Side-chain changes in a minibinder against an iron uptake regulatory protein

The target is an iron uptake regulatory protein. The site considered here spans a helical surface and the strands and loops beside it.

Target sequence: MEERLKCVKQQLQQSSYKLTPQREATLRVLIENESDHLSAEDVYLKVKDKAPEIGLATVYRTLELLAELKIVDKINFGDGVSRFDLKKEGEKHFHHHLVCMECGKVEEIAEDLLPKVEERVENEFNFKILDHRLTFHGICSECQQKKKEV

Starting design, a helical minibinder of 93 residues: SEVARLLRELQDILDEVRRHPGDQEALIPIIFRLSDVARRAGDLRSRELLSLIDDLYELIYAALIADDDDADELEREFERARRDIDRALARAQ

The binder meets the target through its second and third helices. All structures and outcomes are computed rather than measured, with each effect inferred by comparing predicted interfaces. Each design is made from and judged against the best one so far, called the working design.

1. I31M replaces an isoleucine in the binder's second helix that rests against target Glu41. The predicted effect is strongly negative, and the binder can no longer be placed with confidence. A compact, branched side chain may fit here better than long, flexible methionine.

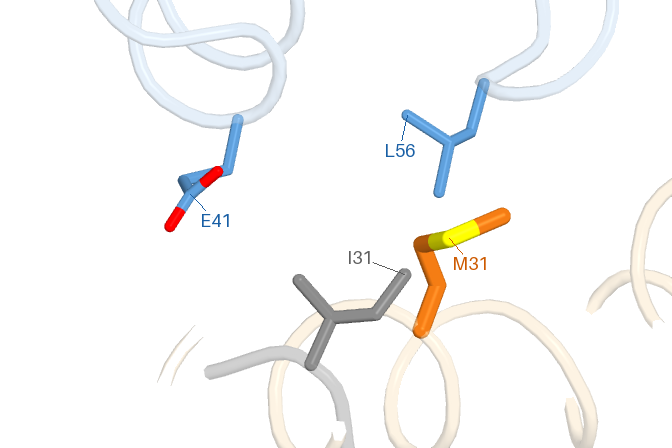
I31M near target Glu41 and Leu56, with the old side chain gray, the new one orange and target residues blue. Only one of the repeated predictions is pictured each time, with dashes for its possible hydrogen bonds; a bond that most other predictions lack is treated as absent in the text.

2. L64V shortens a third-helix leucine that lies on target Leu56 and Ala57. This has a large negative effect, leaving no reliable model of the complex. Valine probably cannot reach as far into this nonpolar patch, and it is also less suited to a helix.

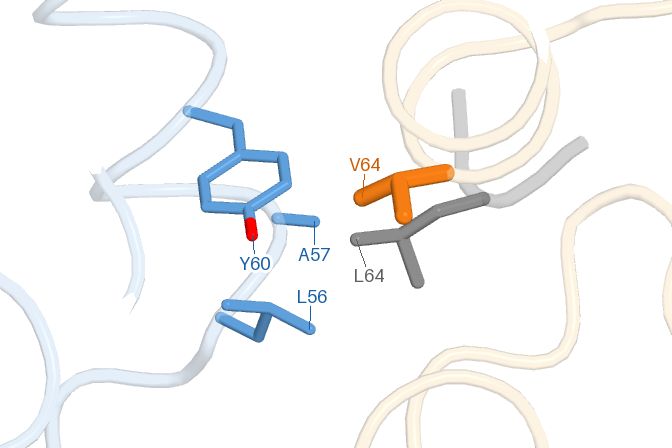
L64V beside target Leu56, Ala57 and Tyr60.

3. D43R reverses the charge of a second-helix aspartate that grazes target Met101 and Glu102. The effect is neutral, so the change is not kept. The arginine forms a salt bridge with target Glu102, but a peripheral charge pair may gain little over contact with water.

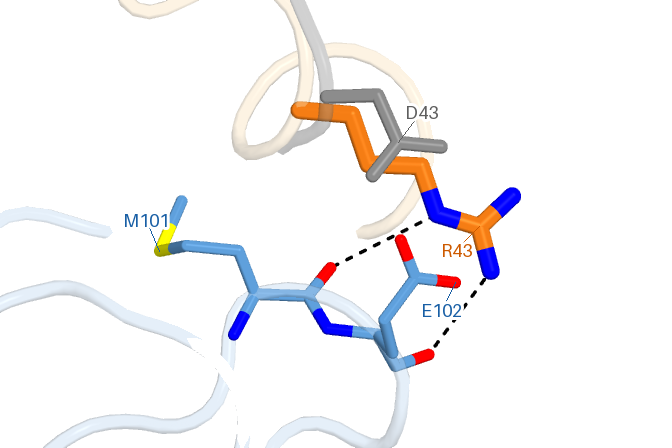
D43R beside target Met101 and Glu102.

4. Y61W enlarges a third-helix tyrosine that sits among target Ala40, Glu41, Leu56 and Tyr60 and hydrogen-bonds to that glutamate. The prediction is sharply negative, with no dependable binding arrangement. Tryptophan may be too bulky for the space, and it lacks tyrosine's hydroxyl.

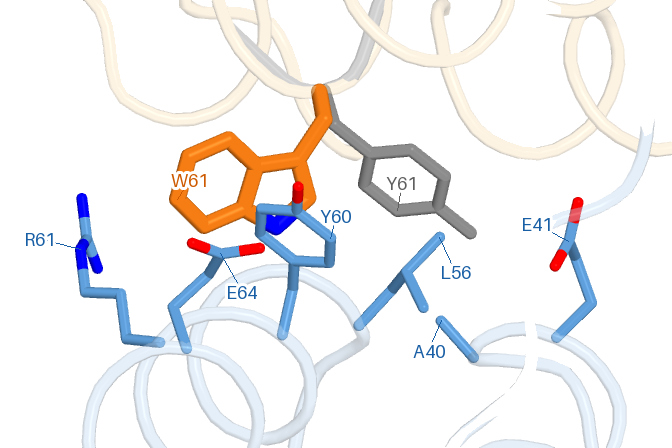
Y61W, superimposed on the earlier design's pose, among target Ala40, Glu41, Leu56 and Tyr60.

5. D54R + Y61I changes the same tyrosine along with a third-helix aspartate that hydrogen-bonds to target Asn76 and touches target Gly80. Together they have a strongly negative effect, and the binder's placement becomes uncertain. Loss of the tyrosine's ring and hydroxyl is a plausible cause, although this design cannot separate the two changes.

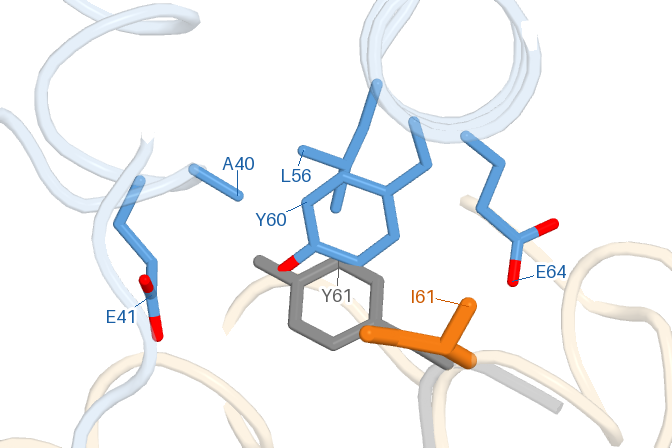
Y61I among target Ala40, Glu41, Leu56 and Tyr60.

6. I28E puts a charge in the second helix, where isoleucine contacts target Tyr44 and Leu56. The outcome is neutral, and isoleucine stays. Glutamate still lies against target Tyr44, hydrogen-bonds to it and pairs with target Lys48. These polar contacts may offset the lost contact with the leucine.

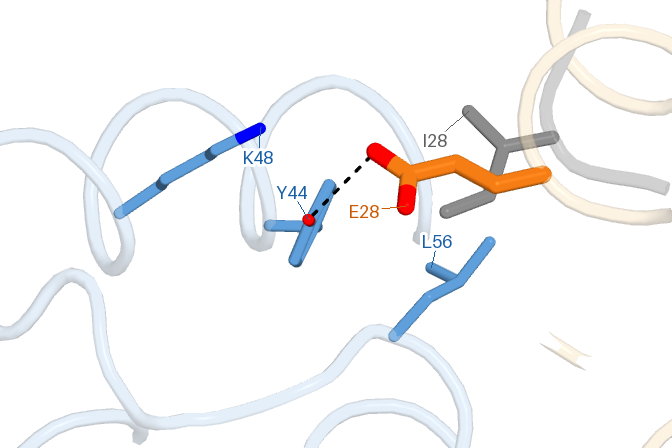
I28E near target Tyr44, Lys48 and Leu56.

7. Y61F + E73A removes the tyrosine hydroxyl that bonds to target Glu41 and trims a fourth-helix glutamate with no consistent target contact. The effect is negative by a wide margin, and no trustworthy complex emerges. Since phenylalanine keeps the ring, the missing hydroxyl is the likelier cause, though a contribution from E73A cannot be excluded.

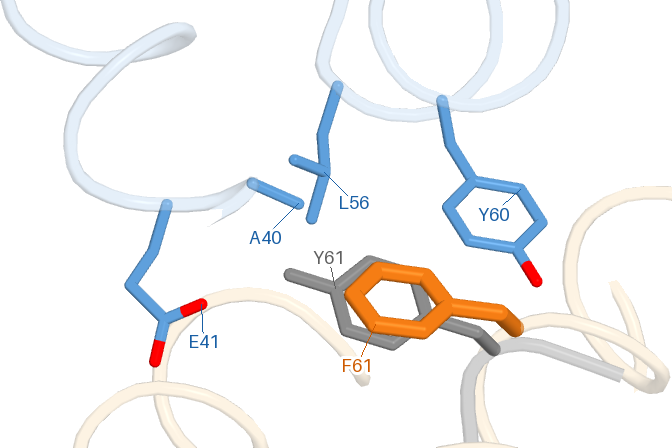
Y61F among target Ala40, Glu41, Leu56 and Tyr60.

8. Y61N puts a small amide in place of the tyrosine nestled among target Ala40, Glu41, Leu56 and Tyr60. A large negative effect follows, with the binder's position unresolved. Taken together, the variants here suggest a need for both the ring's shape and a hydrogen-bond donor at its tip.

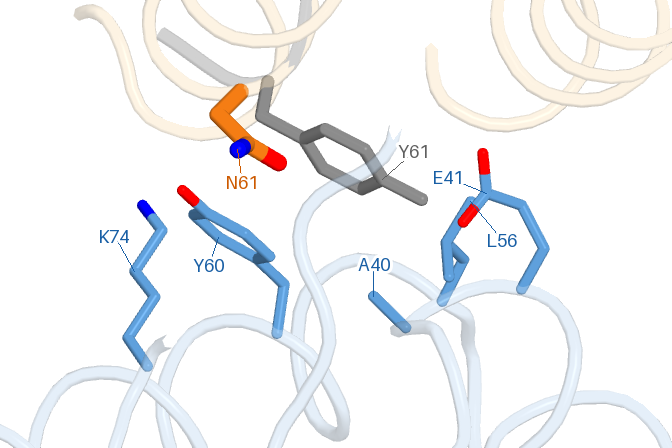
Y61N, superimposed on the earlier design's pose, among target Ala40, Glu41, Leu56 and Tyr60.

9. G42R adds a long side chain near the end of the second helix, where glycine only brushes target Met101. The predicted effect is positive, and this becomes the working design. Arginine lies against target Asp79 and Met101 and hydrogen-bonds to the aspartate's backbone. The added reach apparently outweighs a new approach of like charges between binder Arg45 and target Lys147.

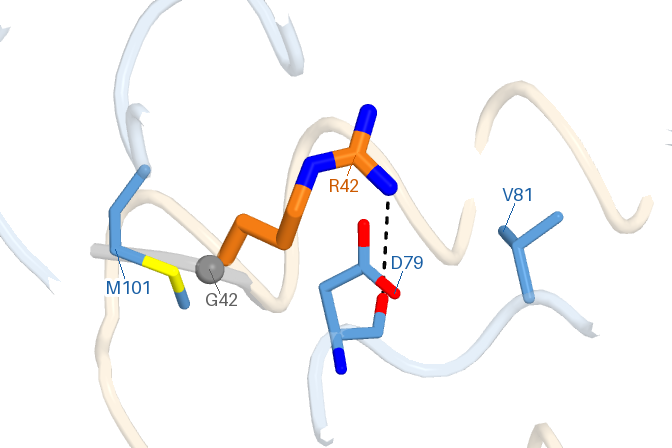
G42R near target Asp79, Val81 and Met101.

10. A38R extends a second-helix alanine that has only glancing contact with target Val81. Its effect is positive, so it joins G42R in the working design. The arginine forms a salt bridge with target Asp79, bonds to its backbone and covers target Gly80 and Val81. Binder Arg42 gives up its own bond to that backbone, while binder Asp54 gains a backbone hydrogen bond with target Gly80. Fuller engagement of this loop probably compensates for the nearby positive charge of target Arg83.

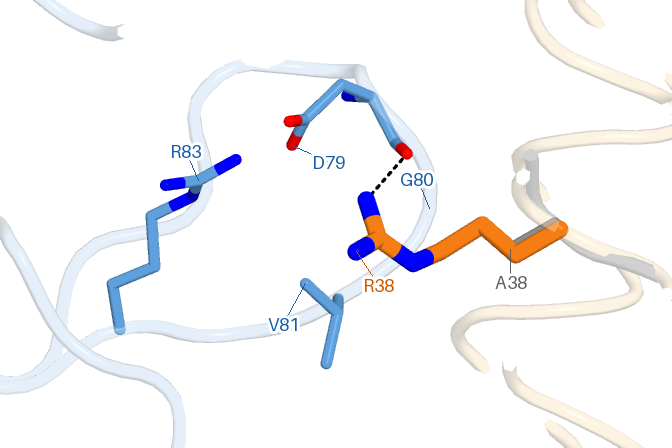
A38R beside target Asp79, Gly80, Val81 and Arg83.

11. E58V replaces a third-helix glutamate that forms a salt bridge with target Lys74 and a hydrogen bond with target Ser82. The result is strongly negative. Valine, short and nonpolar, makes no lasting contact with the target, which suggests that the glutamate's polar interactions matter considerably.

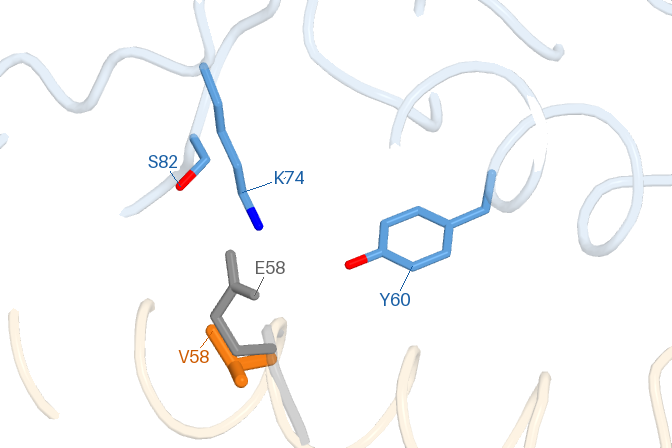
E58V near target Tyr60, Lys74 and Ser82.

12. Y57K exchanges a third-helix tyrosine that touches target Glu41, Gly80 and Val81 and hydrogen-bonds to the glutamate. The predicted effect is large and negative. Lysine pairs with target Glu41 but leaves the loop, and binder Arg38 loses its salt bridge to target Asp79 and its contact with target Val81. A charge pair seems a poor substitute for a ring that spans helix and loop.

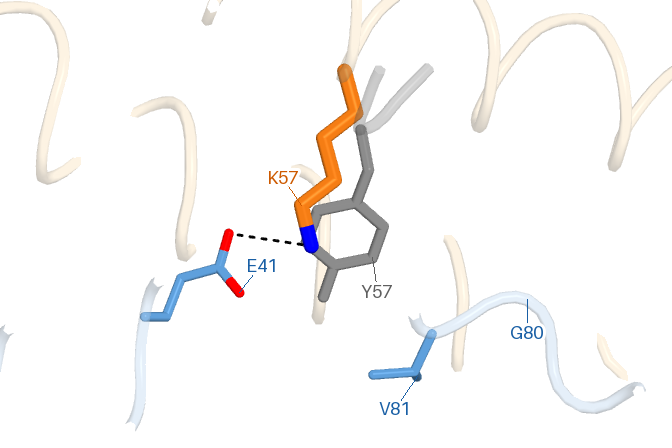
Y57K beside target Glu41, Gly80 and Val81.

13. R47F + D54R alters two third-helix residues: an arginine with no regular target contact, and the aspartate that bonds to target Asn76 and Gly80. The pair has a positive effect, and both enter the working design. Binder Phe47 settles against target Met101 and His137. Binder Arg54 keeps the backbone bond to target Gly80, lies along target Asn76, Gly80 and Val81, and hydrogen-bonds to target Ser82. Either change could supply the gain, but the tolerance of D54R here points to Y61I as the likely problem in design 5.

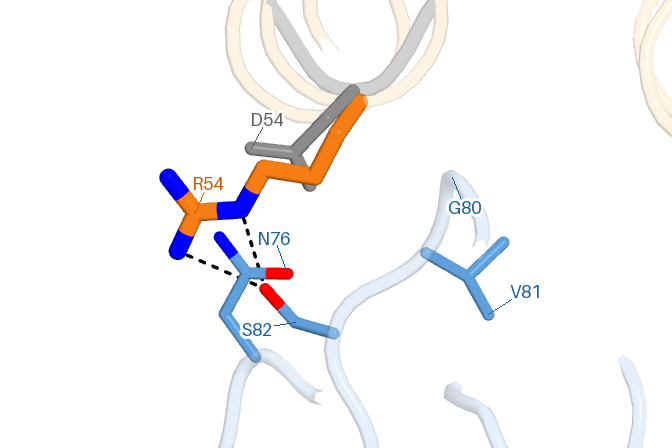
D54R beside target Asn76, Gly80, Val81 and Ser82.

14. R38I substitutes a branched, nonpolar residue for the arginine that engages target Asp79, Gly80 and Val81. The effect is negative, so arginine remains. Isoleucine touches only target Val81, and binder Gln24, Ile28 and Arg42 each lose some packing. Nonpolar contact alone apparently cannot replace the bonds to target Asp79.

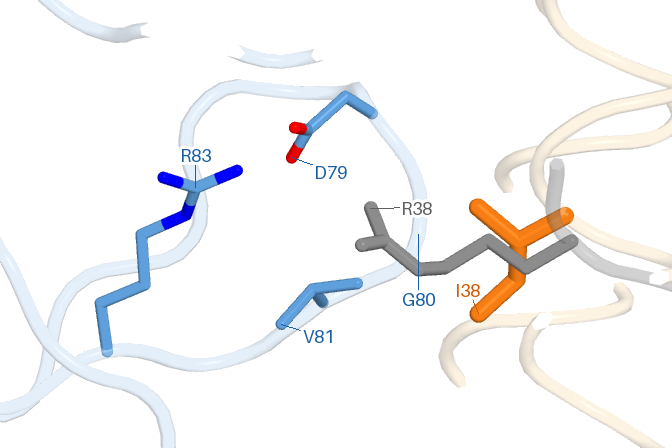
R38I beside target Asp79, Gly80, Val81 and Arg83.

15. I65V removes one carbon from a third-helix isoleucine resting on target Ala57, Tyr60 and Arg61. The change proves neutral and is not carried forward. Valine loses only the contact with target Tyr60, which therefore seems dispensable at this position.

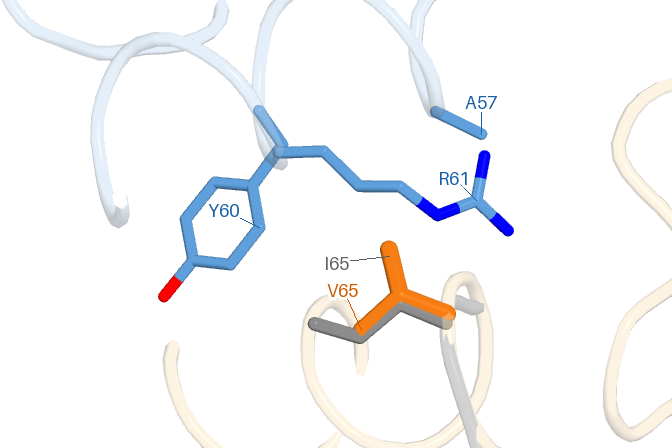
I65V near target Ala57, Tyr60 and Arg61.

16. R45H replaces a binder loop arginine that pairs with target Glu102 but also lies close to target Lys147. The predicted effect is neutral, leaving the working design as it is. Histidine leans on target Met101 instead, and losing an attraction together with a repulsion may roughly balance out.

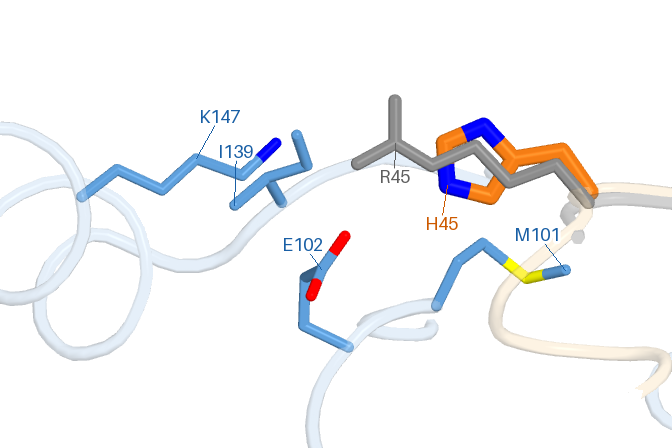
R45H near target Met101, Glu102, Ile139 and Lys147.

The best overall is design 13, which carries A38R + G42R + R47F + D54R. Relative to the start, the combined predicted effect is strongly positive, and the interface is modelled with confidence.

Final sequence: SEVARLLRELQDILDEVRRHPGDQEALIPIIFRLSDVRRRARDLRSFELLSLIRDLYELIYAALIADDDDADELEREFERARRDIDRALARAQ

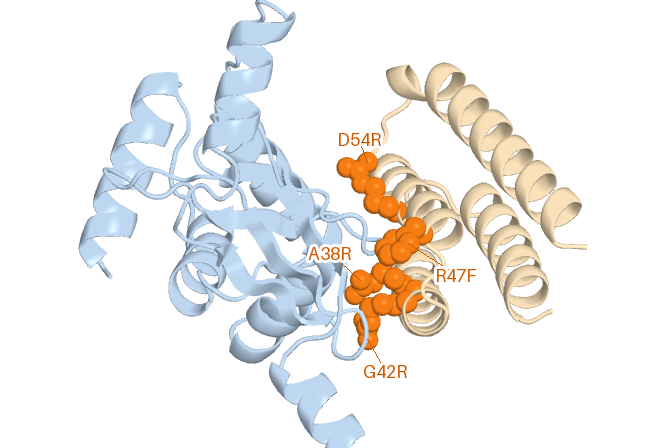
The final complex, with the target pale blue, the binder pale orange and side chains that differ from the start as orange spheres.

Against the target's helices, the predictions favor closely fitted binder side chains: branched Ile31 on target Glu41, Leu64 reaching target Leu56 and Ala57, and Tyr61 supplying a ring and a hydroxyl. They also favor the aromatic binder Tyr57 between target Glu41 and Val81, and the acidic binder Glu58 opposite target Lys74 and Ser82.

Toward the target's loops, the predictions reward reach. Arginines at binder positions 38 and 42 engage the regions around target Asp79 and Met101, while binder Phe47 and Arg54 are supported only as a pair. Binder positions 28, 43, 45 and 65 tolerate the alternatives tried. The changes to avoid are those that reshape the fitted side chains, remove the charges facing target Lys74 and Asp79, or give up aromatic packing for a salt bridge.